# Mutating a nanobody against a Roseitalea DUF2285 protein

Target, the DUF2285 domain-containing protein from Roseitalea: MRAYRDLAPTDEMLTGYDRRCFKLYIMLIDADDAGVPWDDSYPHLFDEPIGAHRQQAERRHRSHLHRARWMTAAGYRQLL

Starting nanobody, numbered sequentially along its chain: QVQLQESGGGLVQPGGSLRLSCAASGDIFRIAGIGWYRQSPGKQRELVATITRGGTTIHVYSVKGRFTISRENAKNAWYLQMNSLKPEDTGVYYCHAWLLRSPDSWGQGTQVTVSS

Every structure and effect described here comes from a computed prediction of the interface, and none is measured.

## A32K

How does the A32K variant stack up against the starting design on binding?

Result: Far behind it, by prediction. The binder's A32, in CDR1, rests against target M27 and D30. Lysine could in principle pair with that aspartate, yet the variant has no reliable docked position. The likely inference is that a long side chain lacks room here.

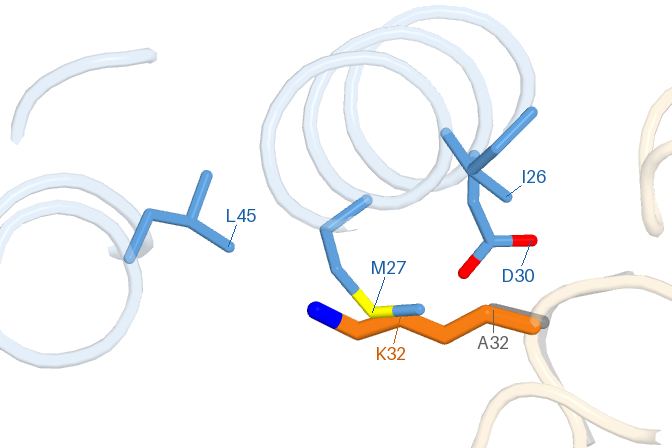
A32K overlaid on the earlier pose, with the old side chain gray, the new one orange and target I26, M27, D30 and L45 blue. Only one of the repeated predictions is pictured each time, with dashes for its possible hydrogen bonds; some don't hold up in repeat predictions, and the text doesn't count them.

## G33A, R101G and D104P

Is binding lost with G33A, R101G and D104P?

Result: Yes, predicted binding declines sharply, and no dependable complex emerges. In the binder's CDR3, R101 hydrogen-bonds to target H44 and D104 forms a salt bridge with target K23, while G33 in CDR1 only grazes target I26. Glycine and proline cannot replace those charged side chains and may also reshape the loop, but the mutations' separate effects are unknown.

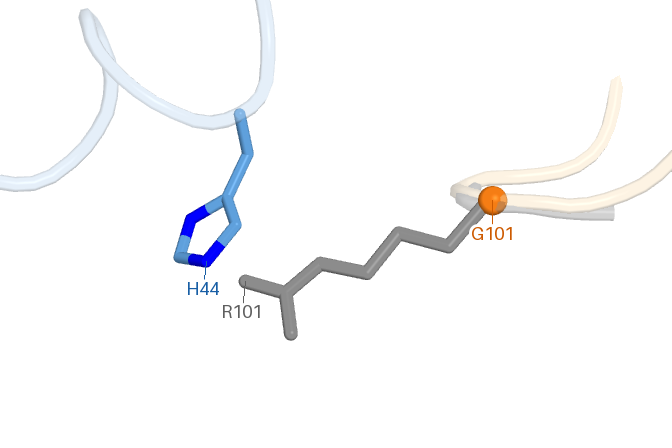
R101G superimposed on the earlier pose beside target H44.

## R53G, T56L and D104E

Is the combination of R53G, T56L and D104E affinity-enhancing, affinity-reducing or affinity-neutral?

Result: Strongly affinity-reducing, as modelled. Glycine removes the salt bridge from the binder's R53, in CDR2, to target D30. Leucine adds bulk where T56 meets target T72, and glutamate lengthens the acid that pairs with target K23. With the variant's placement uncertain, any of these could be responsible.

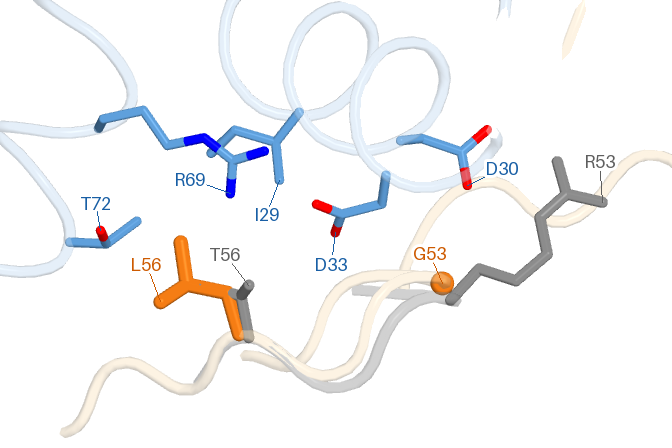
T56L and R53G on the earlier pose, with target I29, D30, D33, R69 and T72.

## A32I, T52Y and R101Y

Where does a variant with A32I, T52Y and R101Y stand against the running best, still the starting design?

Result: Far behind in predicted binding, with no settled pose. The binder's A32 already touches target M27 and D30, and its T52 skims target I26, I29 and D33, so enlarging both may crowd this helix. Tyrosine also replaces the arginine that bonds to target H44, which could contribute.

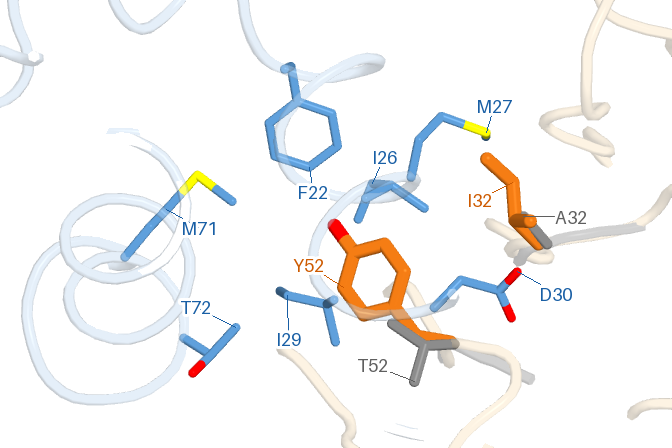
T52Y and A32I on the earlier pose, among target F22, I26, M27, I29, D30, M71 and T72.

## T52I, R53K and W98S

Do T52I, R53K and W98S cost the nanobody binding?

Result: Yes, computed binding falls steeply, and the docking becomes uncertain. The binder's W98, in CDR3, covers target F22, K23 and I26, a largely nonpolar patch that small, polar serine would probably leave exposed. Lysine shortens the reach of binder position 53 toward target D30, and isoleucine makes the lightly engaged position 52 nonpolar. The loss belongs to the set as a whole.

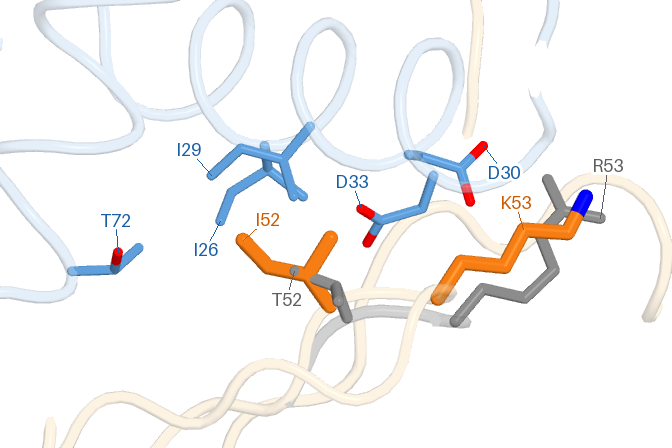
T52I and R53K overlaid on the earlier pose, with target I26, I29, D30, D33 and T72.

## L100W

How would you categorise L100W: affinity-enhancing, affinity-reducing or affinity-neutral?

Result: Affinity-enhancing, by prediction. Leucine at this CDR3 position lies against target M27. Tryptophan keeps that contact, extends to target A31 and L45, and hydrogen-bonds to target D30. A broad ring bearing an NH donor appears to suit a nonpolar patch with an acid at its edge. L100W is carried forward in the new running best.

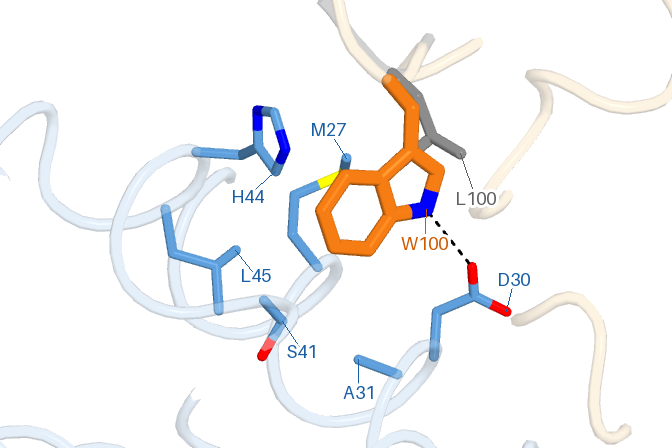
L100W with target M27, D30, A31, S41, H44 and L45.

## A32G, T52R and R53F

How does adding A32G, T52R and R53F compare with the running best?

Result: Modelled binding is far weaker, and the nanobody cannot be placed with confidence. Phenylalanine cannot keep the salt bridge from binder R53 to target D30, and glycine gives up the methyl group touching target M27 and D30. Arginine brings length and charge where binder T52 now leans on nonpolar target I26. That looks like a poor match, though the variant does not isolate it.

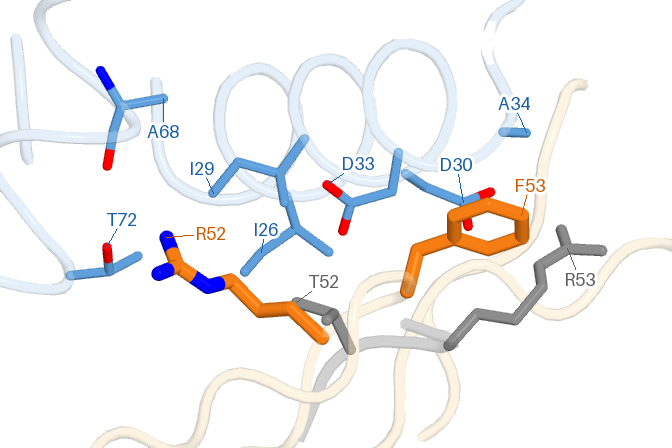
T52R and R53F on the earlier pose, near target I26, I29, D30, D33, A34, A68 and T72.

## G33A, W98M and W100R

Is binding lost with G33A, W98M and W100R?

Result: No, it is predicted to improve. The binder's M98 retains the contacts with target F22, K23 and I26 and adds M27, perhaps because a flexible nonpolar chain can follow the helix surface. R100 gives up tryptophan's packing but forms a salt bridge with target D30. A33, like glycine, only brushes target I26.

Meanwhile, binder R53 releases target D30, and binder S102 loses a backbone hydrogen bond to target K23. The aspartate has thus changed partners, from CDR2 to CDR3. No mutation can claim the gain alone, and all three enter the running best.

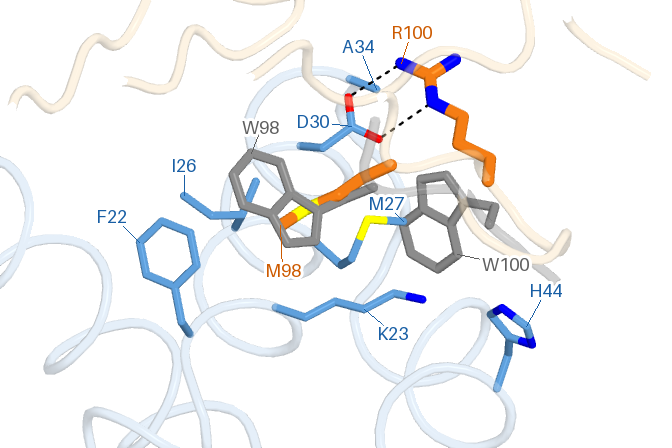
W98M and W100R with target F22, K23, I26, M27, D30, A34 and H44.

## G54L

Does G54L enhance affinity, reduce it or leave it unchanged?

Result: It greatly reduces predicted affinity. The binder's G54, in CDR2, hardly reaches target D33, whereas leucine presses against it. Target M27 also loses contact with binder M98 and gains it with binder R100. Covering a carboxylate with a nonpolar group may be costly, or the loop may need glycine's backbone freedom.

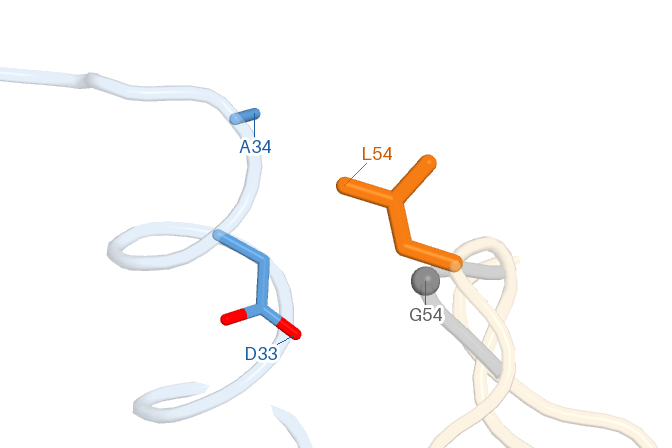
G54L beside target D33 and A34.

## A32G, T52I and I58V

How does the variant with A32G, T52I and I58V stack up against the running best?

Result: Ahead of it in computed binding. Where the binder's T52 makes only glancing contact, isoleucine settles against target I26, I29 and D30, plausibly a better match for two nonpolar side chains. V58 keeps target T72 but lets go of F22, and G32 eases away from target M27 and D30. Elsewhere, binder T50 gains contact with target I26, and binder R101 hydrogen-bonds to the backbone of target D40.

All three mutations are carried forward. A32G and T52I each appear in an earlier losing combination, so a set's outcome is a poor verdict on its members.

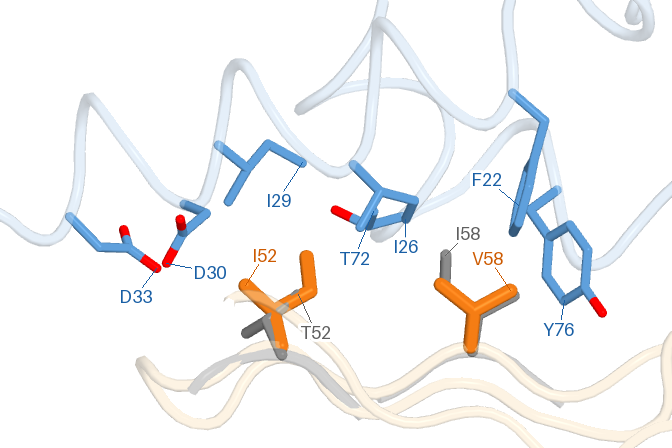
I58V and T52I with target F22, I26, I29, D30, D33, T72 and Y76.

## T56W, H59V and R101G

Does binding suffer with T56W, H59V and R101G?

Result: Yes, it is expected to drop sharply. The binder's W56 adds target F22, M71 and Y76 to threonine's contact with T72, but the pose shifts. Binder T50 moves from target I26 to F22, and I52 loses target I29 and D30. G101 forfeits the hydrogen bonds to target D40 and H44, while position 59 stays marginal. Although binder V58 regains target F22 and R53 again pairs with target D30, the new contacts apparently fail to repay the losses.

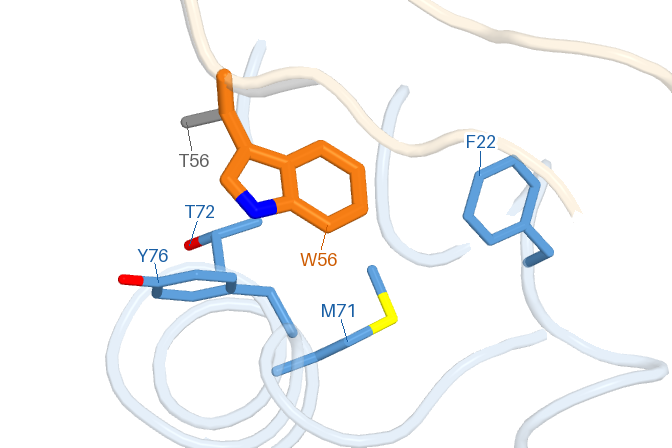
T56W with target F22, M71, T72 and Y76, the old binder overlaid on the new pose.

## D104S

Which describes D104S: affinity-enhancing, affinity-reducing or affinity-neutral?

Result: Strongly affinity-reducing in the prediction, with no trustworthy pose left. The binder's D104 lies against target K23 and forms a salt bridge with it, which neutral serine cannot do. Because this mutation comes alone, it suggests that the charge pair is an anchor.

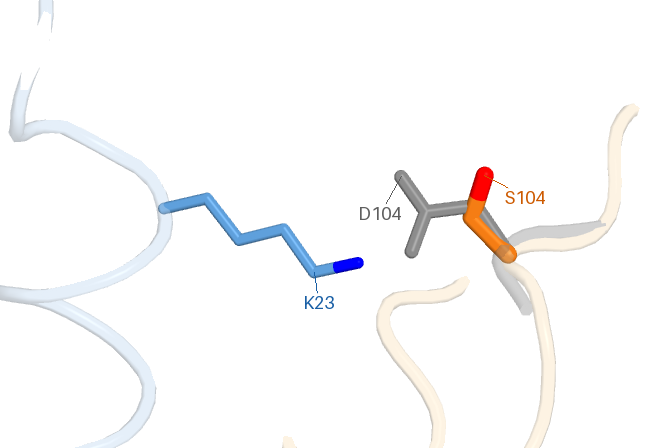
D104S superimposed on the earlier pose beside target K23.

## R101K

How does R101K fare against the running best?

Result: Roughly level in predicted binding, so R101 stays. The binder's lysine still lies along target H44 but lacks the hydrogen bonds to target D40 and H44. Those bonds seem dispensable when a long, positive side chain remains against the histidine.

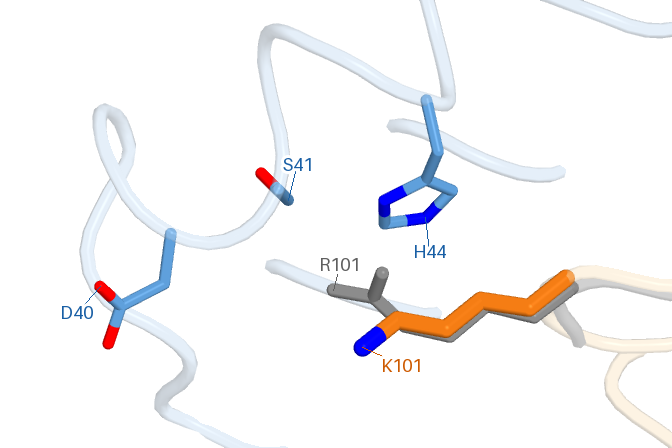
R101K with target D40, S41 and H44.

## T57S

Is binding lost with T57S?

Result: No, modelled binding is preserved. The binder's T57, in CDR2, scarcely meets target T72, and serine makes no consistent target contact. The missing methyl group presumably does little at the interface. The running best keeps T57.

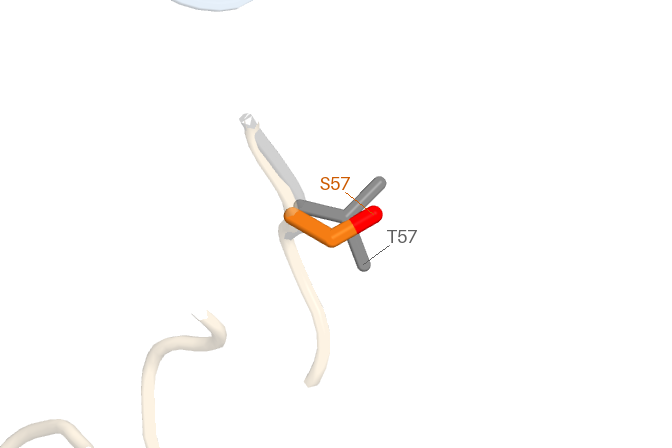
T57S, with no target residue near enough to be drawn.

## G32F, T50V and D104L

Taken together, are G32F, T50V and D104L affinity-enhancing, affinity-reducing or affinity-neutral?

Result: Affinity-reducing, by a large computed margin. The binder's F32 spreads over target K23, I26, M27 and D30, and V50 touches target F22 instead of I26. L104 loses the salt bridge to target K23, M98 slips off target K23 and M27, and R101 loses its bond to target D40.

New polar links join binder R53, T56 and L99 to target D30, D33 and K23, respectively, but seem not to compensate. The D104S result makes the missing acid a plausible cause, and bulk at position 32 may add to it.

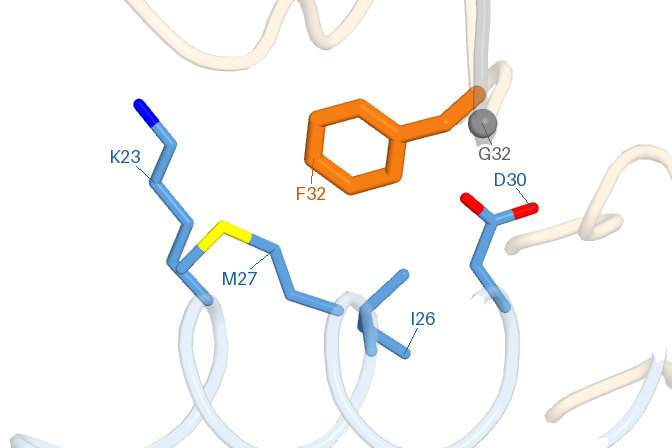
G32F with target K23, I26, M27 and D30.

## M98Q

Where does M98Q land relative to the running best?

Result: Behind it in predicted binding. The binder's glutamine keeps contact with target K23, I26 and M27 and gains a hydrogen bond to the K23 backbone, but loses target F22. The two side chains are similar in length, so nonpolar character seems worth more here than the extra bond.

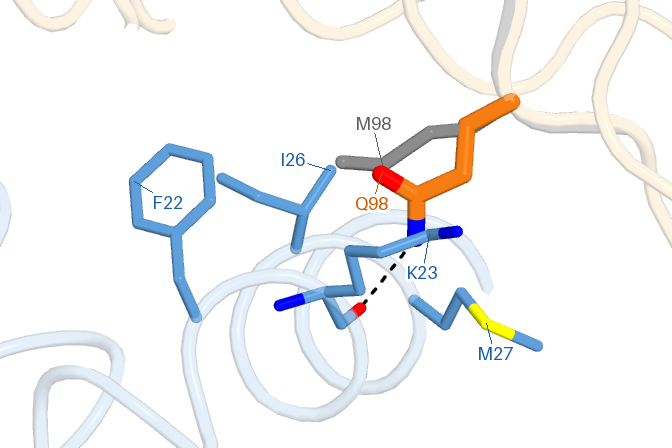
M98Q with target F22, K23, I26 and M27.

## L99I

Does L99I give up any binding?

Result: No, predicted binding holds about steady. Leucine and isoleucine at this CDR3 position both merely graze target M27, which probably explains why the change in branching matters little. L99 is retained.

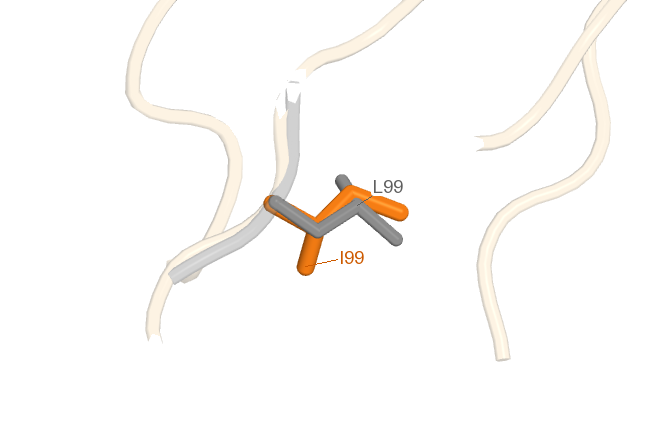
L99I, with no target residue close enough to appear.

## What the predictions favor

The best design overall carries A32G, G33A, T52I, I58V, W98M and L100R. Its interface is modelled with confidence, and its predicted binding is far better than the starting design's.

Final sequence: QVQLQESGGGLVQPGGSLRLSCAASGDIFRIGAIGWYRQSPGKQRELVATIIRGGTTVHVYSVKGRFTISRENAKNAWYLQMNSLKPEDTGVYYCHAMLRRSPDSWGQGTQVTVSS

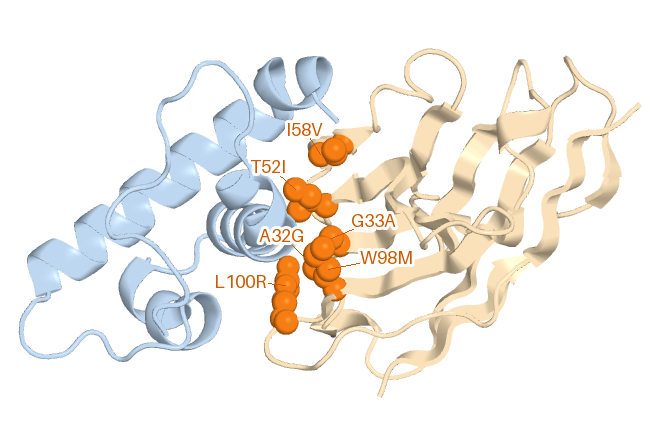
The final complex, with the target pale blue, the binder pale orange and side chains that differ from the start as orange spheres.

The predictions favor a binder that covers the target's nonpolar helix face at F22, I26, M27 and I29 and pairs with the charges beside it. On the binder, that means a sizeable nonpolar residue such as methionine at 98, and aspartate at 104 for target K23. Single mutations support both. Isoleucine at 52 and arginine at 100, facing target D30, are favored within combinations. Tryptophan at 100 also engages D30 and improves on leucine.

Around this core, binder position 101 accepts arginine or lysine against target H44. Modest side chains complete the surface, with binder T50 on target I26 and binder T56 and V58 on target T72, while framework L47 and V60 meet target F22 and L80. Binder positions 57 and 99 tolerate conservative changes.

The predictions disfavor removing the acid at binder position 104, making 98 polar, or placing lysine at 32 or leucine at 54. Other large residues at 32, added bulk at 56, tyrosine or arginine at 52, and glycine at 101 occur only in losing combinations, so those warnings are less certain. Extra contacts are not favored when they come at the expense of the central packing and charge pairs.